Student: The target is a rhodanese from Aerococcus, possibly just one domain, with this sequence: MNQVTIEEFYDIVKADGSVNILDVRPRELYEEGHVPGAVHFPLSEIEDHLDDLDKDQVYYVICHDGKGSKKGTEILDKNGFNAINVEKGVPDYPGELEK

The starting binder is this nanobody: QVQLQESGGGLVQAGGSLRLSCAASEHYDSLNFMGWFRQAPGKEREFVAAIQLKGNITYYADSVKGRFTISRDNAKRTQYLQMSSLKPEDTAVYYCAASTRGSIPRRVEDFDYWGQGTQVTVSS

The predicted pose of the binder on its target:
């Protein structure tokens, strides 16, 4: 499983504003604030929406505390996608969030 | 209100190509996804393709994968559908659609704004 720290993730997002970010948290947490450009991709629905993703792209997977995103990354890895788990989660993100 | 204006429809021979454009007039920054649906006579409106405006996610209906490419130009507030290897089965009215949702929209009810449609006719 490929992983980055929340701090490494922040540096990556700052350097390249076009990275793909999947936020696997419940909708209410996503709506309270999420990393700019993150797509809401709830953990319980990942397998239903695999056709919406591209196997040639890299996806950063983030959640609240790193546990849900780890599971989400495993699901994506198992299905042949290039996924990177973000350790920790949105509450630890150093940058501004969007709503 | 967001207003969507399609252009680029027309008549084309089978195997040909066509490029559709859709420009958004207001509140572009509130949009998260734009895409295309199509409706042939007597059929339901069906999903074709969509693109994330604030990222790089693109996705397609199985029937158009490998033949259609969606792209965007945020400076022009416009998204594009490049259609290649067109078939008579692609004949339909194509509708531009836009969504403010954070999750990936795919069904008609997931899109909040709609254009008037542009006719694409593929002759054999």
């Amino acid at each position: 499983m490929n992983q980055v720290t929340i701090e490494e993730f922040y540096d990556i997002v700052k350097a390249d504003g076009s990275v793909n970010i999947l936020d696997v948290r419940p909708r209410e947490l996503y709506e309270e604030g999420h990393v700019p450009g993150a797509v809401h991709f709830p953990l319980s629905e990942i397998e239903d929406h695999l056709d919406d993703l591209d196997k040639d792209q890299v996806y950063y997977v983030i959640c609240h505390d790193g546990k849900g995103s780890k599971k989400g990354t495993e699901i994506l890895d198992k299905n042949g996608f290039n996924a990177i788990n973000v350790e920790k989660g949105v509450p630890d993100y150093p940058g501004e969030l969007e709503k | 209100q967001v207003q969507l204006q399609e252009s680029g429809g027309g008549l084309v021979q089978a195997g040909g190509s066509l490029r559709l454009s859709c420009a958004a007039s207001e509140h572009y920054d509130s949009l998260n996804f734009m895409g295309w649906f199509r409706q042939a006579p007597g059929k339901e409106r069906e999903f074709v393709a969509a693109i994330q405006l604030k990222g790089n996610i693109t996705y397609y209906a199985d029937s158009v994968k490998g033949r259609f490419t969606i792209s965007r130009d945020n400076a022009k507030r416009t998204q594009y559908l490049q259609m290649s290897s067109l078939k008579p089965e692609d004949t339909a009215v194509y509708y531009c659609a836009a969504s403010t949702r954070g999750s990936i929209p795919r069904r008609v009810e997931d899109f909040d704004y709609w254009g008037q449609g542009t006719q694409v006719t593929v002759s054999s």

How does it sit, numbering each chain sequentially?

Tutor: All structures and outcomes here are computed predictions, not laboratory measurements. The binder's F33 in CDR1, Q52 and I57 in CDR2, and I104 in CDR3 gather around the target's V39. CDR2 also reaches the target's S18, N20 and G37, while CDR3 meets its R27, H40, F41 and D52.

Student: Take Q52->L. The binder's glutamine hydrogen-bonds to the target's G37 backbone and rests against V39. Is this variant predicted to out-bind the start?

Tutor: No, it falls short, and the start remains our working design. No reliable binding arrangement emerges. Leucine cannot hydrogen-bond through its side chain, which probably costs an anchor.

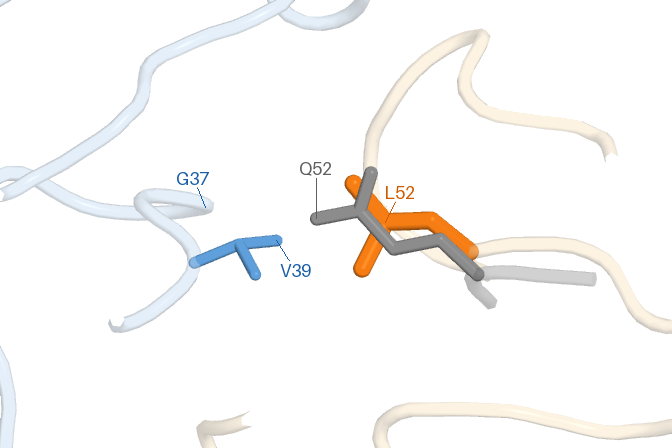
Q52->L beside the target's G37 and V39, with the old side chain gray, the new one orange and target residues blue. Dashes in these pictures mark polar contacts in a single prediction; the text goes by what most predictions agree on, which may be fewer bonds.

Student: In CDR2, T58 only grazes the target's D52. Would T58->K be a predicted step backward?

Tutor: No, more like standing still, so threonine stays. Lysine finds no lasting partner. The binder's framework D62 no longer lies near the target's like-charged D51, without evident benefit.

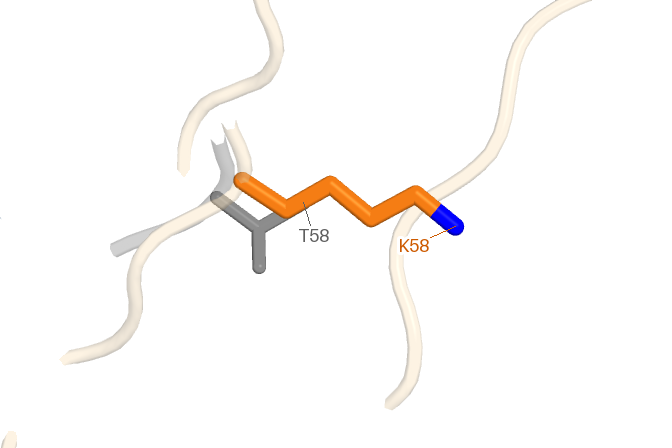
T58->K, with no target residue near enough to draw.

Student: Consider K54->R/Y59->L, both in CDR2. The lysine brushes the target's G37, and the tyrosine lies against its D52. Is the target expected to be bound less tightly?

Tutor: No, more tightly, and this becomes the working design. R54 forms a salt bridge with the target's E98, L59 still contacts D52, and the binder's D62 is again clear of D51. Arginine's longer reach plausibly helps, but the substitutions come together, so neither earns sole credit.

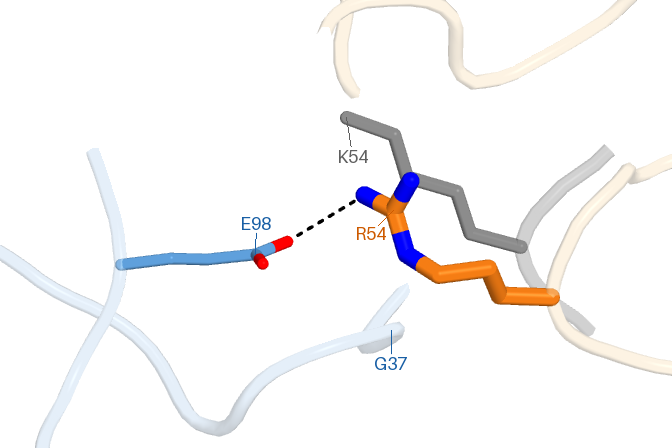
K54->R with the target's G37 and E98.

Student: What about I57->M/R106->E? I57 nestles against the target's V39 and Y59, and R106 in CDR3 salt-bridges to its D52. Does the modelled binder become less sticky?

Tutor: Yes, much less, with no dependable placement, so both are dropped. Glutamate would put a negative charge opposite D52, and flexible methionine may fit less snugly than isoleucine. Either could be responsible.

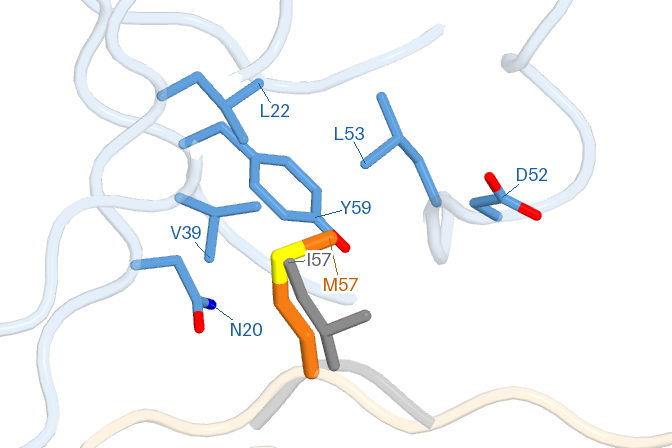
I57->M among target residues including V39, D52 and Y59.

Student: R101 in CDR3 has no stable contact with the target. Can R101->Q out-bind the working design in the prediction?

Tutor: Yes, it can, and it carries forward. Q101 has no stable contact either, but the binder's nearby S103 gains a hydrogen bond to the target's H40 backbone. Perhaps the loop settles better, though the contacts offer no direct explanation.

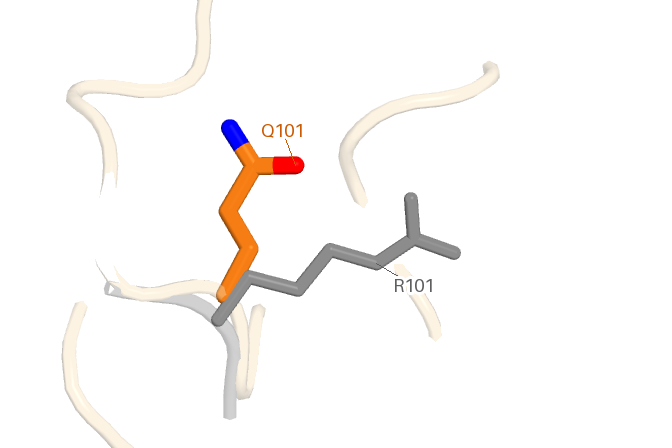
R101->Q, with no target residue close enough to show.

Student: In this background, the binder's Q52 still bonds to G37 and touches V39. Would Q52->L now be a predicted step backward?

Tutor: Yes, binding is expected to worsen, so glutamine stays. Leucine keeps the V39 contact but loses the hydrogen bond. The binder's R54 settles against G37 and its R72 bonds to S18, while I57 leaves V39 and S103 loses H40. Nonpolar contact seems a poor replacement for the backbone bond.

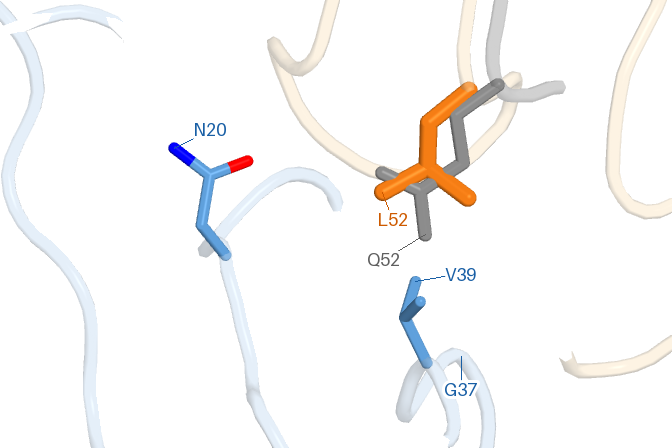
Q52->L with the target's N20, G37 and V39.

Student: N56 in CDR2 hydrogen-bonds to the target's S18 backbone and, through its own backbone, to N20. After N56->I, is the target predicted to be held less tightly?

Tutor: Yes, less tightly, and we keep asparagine. Isoleucine leans on the target's S18, V19 and N20, but both hydrogen bonds disappear. A new bond from the binder's R106 to the D51 backbone doesn't compensate. This loop of the target apparently prefers a polar partner.

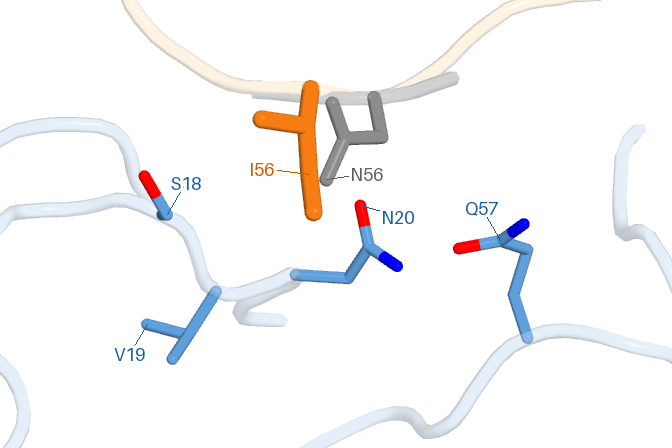
N56->I with the target's S18, V19, N20 and Q57.

Student: In CDR3, S103 bonds to the target's H40 backbone, and I104 sits against its V39, F41 and D52. With S103->T/I104->R, is the binder expected to be less sticky?

Tutor: Yes, far less. No trustworthy complex is predicted, and neither is kept. Threonine adds a methyl group that might crowd the loop, while arginine brings charge to a largely nonpolar patch. This pair cannot separate those effects.

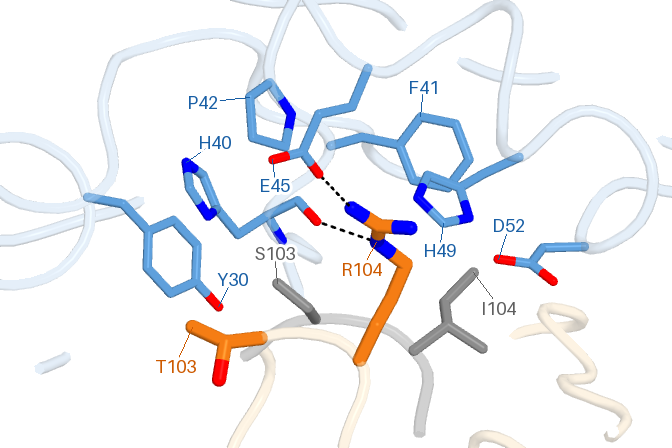
S103->T/I104->R near target residues including H40, F41 and D52.

Student: Then take I104->R alone, replacing those same contacts with V39, F41 and D52. Is it predicted to out-bind the working design?

Tutor: No, it falls far short, again without a reliable placement, and is discarded. This substitution suffices for a large loss, leaving threonine's effect unknown. Even with the target's acidic D52 nearby, V39 and F41 seem to need a hydrophobic partner.

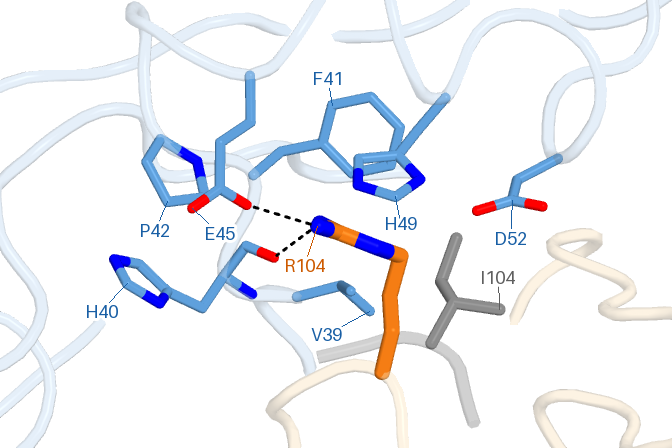
I104->R near target residues including V39, F41 and D52.

Student: The binder's R54 salt-bridges to the target's E98. Would R54->Y be a step backward in the model?

Tutor: Yes, a large one, so arginine stays. Tyrosine merely skims G37, and the salt bridge is gone. The binder's N56 also loses its bond to N20, and I57 its contact with the target's Y59. Losing the charge pair may loosen much of CDR2.

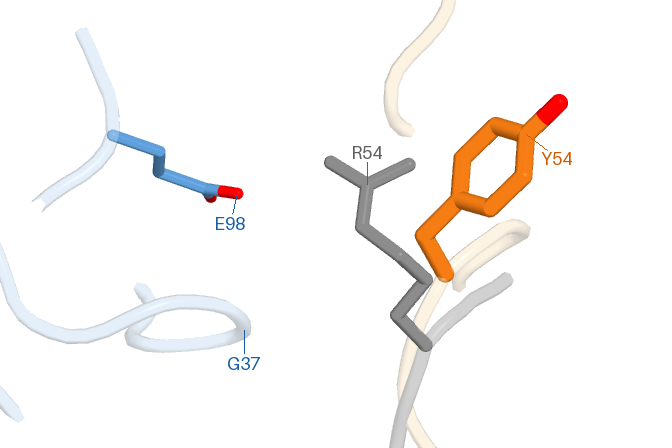
R54->Y with the target's G37 and E98.

Student: How about I57->N/R106->F? The isoleucine touches the target's V39 and Y59, and the arginine pairs with its D52. Is the predicted grip looser?

Tutor: Yes, far looser, and the variant is set aside. The binder shifts position. N57 hydrogen-bonds to the target's Y59, while F106 finds no consistent partner. One polar bond probably cannot repay the lost packing and salt bridge, though their shares are unclear.

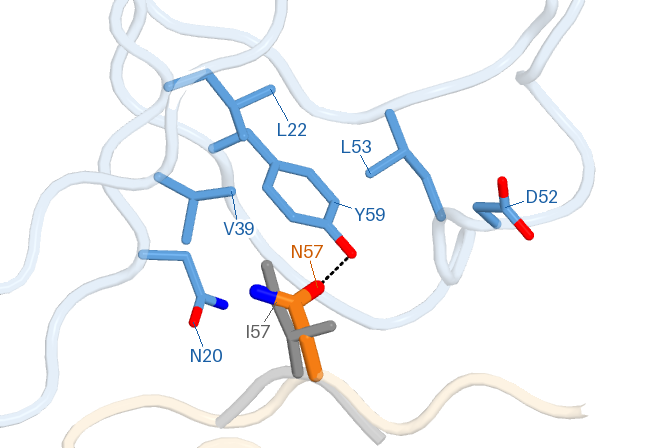
I57->N among target residues including N20, V39 and Y59.

Student: N32 in CDR1 makes no lasting contact with the target. Does N32->D leave the modelled binder less sticky?

Tutor: No, stickier, and this becomes the working design. D32 lies near the target's like-charged E98, which hardly explains a gain. Elsewhere, the binder's R54 settles against G37 and the Q101 backbone bonds to R27, while I57 leaves V39 and S103 loses its H40 bond. The benefit may come indirectly from these adjustments.

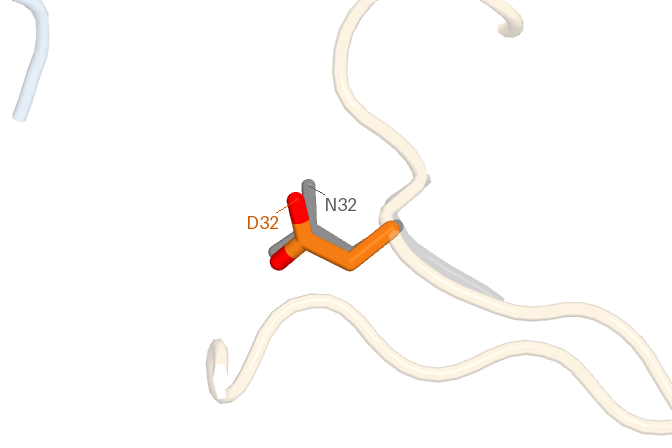
N32->D, with no target residue within drawing range.

Student: The binder's Q52 now has just its bond to the target's G37 backbone. Can Q52->W out-bind the working design, as predicted?

Tutor: No, it falls far short, with no credible placement, so glutamine remains. Tryptophan has a hydrogen-bond donor, but its bulky, rigid ring probably cannot present it where glutamine's amide sits.

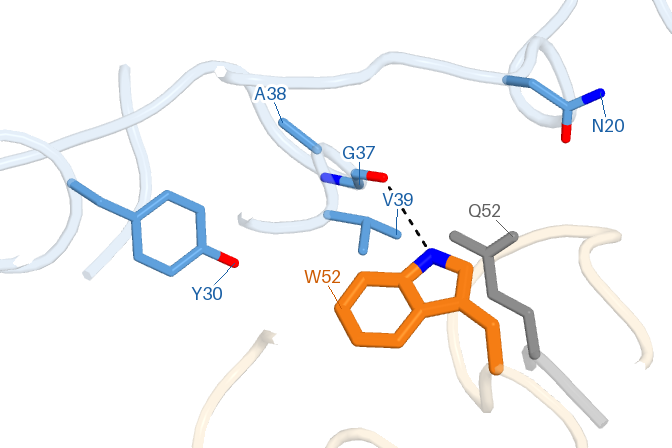
Q52->W near target residues including G37, A38 and V39.

Student: The binder's R54 now lies against G37 as well as pairing with E98. Would R54->E be a predicted step backward?

Tutor: Yes, modelled binding worsens sharply, and we keep arginine. Glutamate only brushes G37, and the target's E98 would repel it. Since neutral tyrosine also fares badly, losing arginine's salt bridge is the likely common cause.

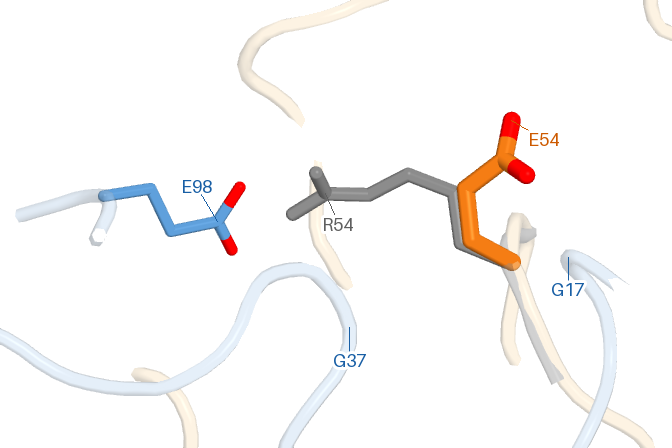
R54->E with the target's G17, G37 and E98.

Student: With D32 in place, what of Q52->L, replacing the glutamine bonded to the target's G37? Is the target expected to be bound less tightly?

Tutor: Yes, much less tightly, so it is not adopted. Leucine touches V39 but cannot bond to G37. It loses in all three backgrounds, which suggests that the bond matters throughout.

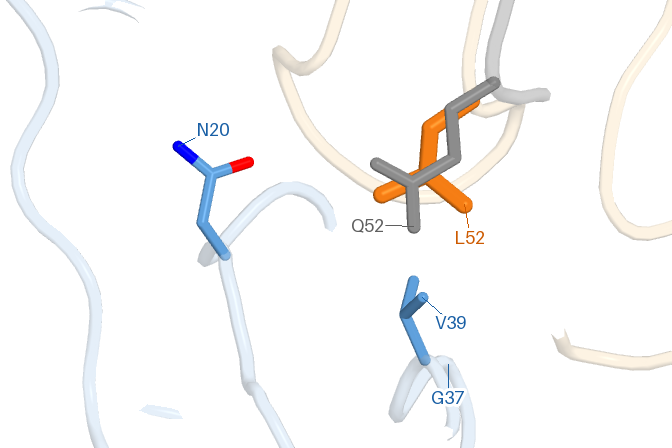
Q52->L alongside the target's N20, G37 and V39.

Student: The binder's I57 now rests on the target's Y59 alone. Does I57->V make the binder less sticky in the prediction?

Tutor: Yes, far less, with no dependable arrangement, so isoleucine stays. Valine is just one carbon smaller, suggesting that reaching Y59 takes a close fit. That is consistent with the methionine and asparagine variants, although both also alter R106.

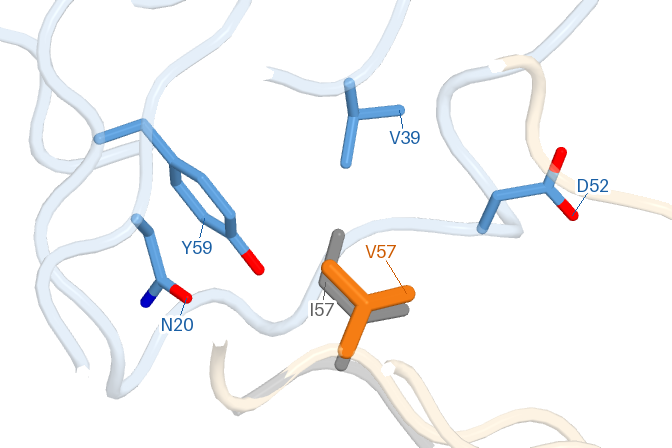
I57->V with the target's N20, V39, D52 and Y59.

Student: The binder's I104 still contacts the target's V39, F41 and D52. Is I104->S predicted to out-bind the working design?

Tutor: No, it falls far short, with no convincing placement, and is dropped. Small, polar serine would leave the patch poorly covered. Serine and arginine both losing suggests a need for well-fitting hydrophobic bulk.

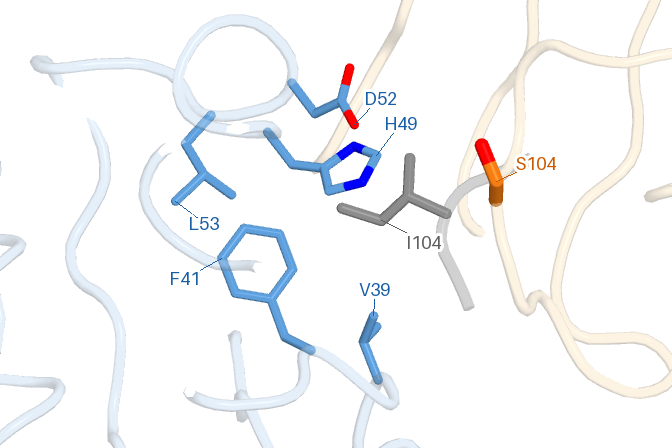
I104->S laid onto the earlier design's pose, near target residues including V39, F41 and D52.

Student: Which design is best overall?

Tutor: The one carrying N32->D/K54->R/Y59->L/R101->Q, which has a confidently modelled interface and is predicted to bind far better than the start: QVQLQESGGGLVQAGGSLRLSCAASEHYDSLDFMGWFRQAPGKEREFVAAIQLRGNITLYADSVKGRFTISRDNAKRTQYLQMSSLKPEDTAVYYCAASTQGSIPRRVEDFDYWGQGTQVTVSS

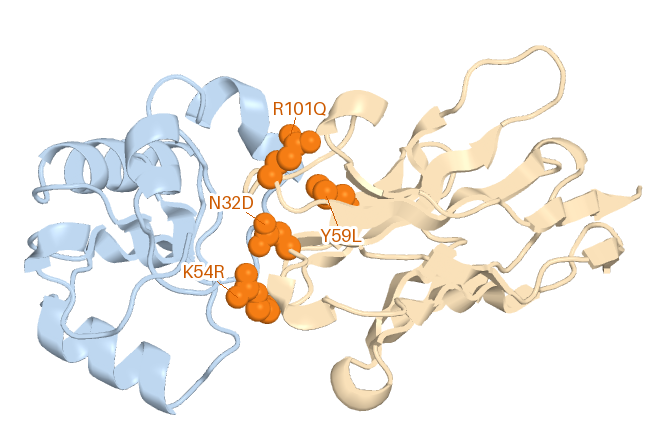
The whole final complex, with the target pale blue, the binder pale orange and side chains that differ from the start as orange spheres.

Student: So what does this target want from a binder?

Tutor: The predictions favor hydrophobic packing flanked by well-placed polar anchors. For packing, they favor isoleucine at binder position 104, against the target's V39 and F41, and at 57, against its Y59. For anchors, they favor the binder's Q52 bonding to the G37 backbone, N56 bonding to S18 and N20, and R54 pairing with E98.

The binder's R106 salt bridge to D52 looks worth keeping, though it is never changed alone. The same caution applies to L59 and S103. Its D32 and Q101 seem to help indirectly, while F33 on V39 and the G102 backbone bond to H40 persist untested.

The predictions argue against trading the polar anchors for hydrophobic side chains, shortening either isoleucine, putting a polar or charged residue at 104, or placing an acid at 54 opposite the target's E98.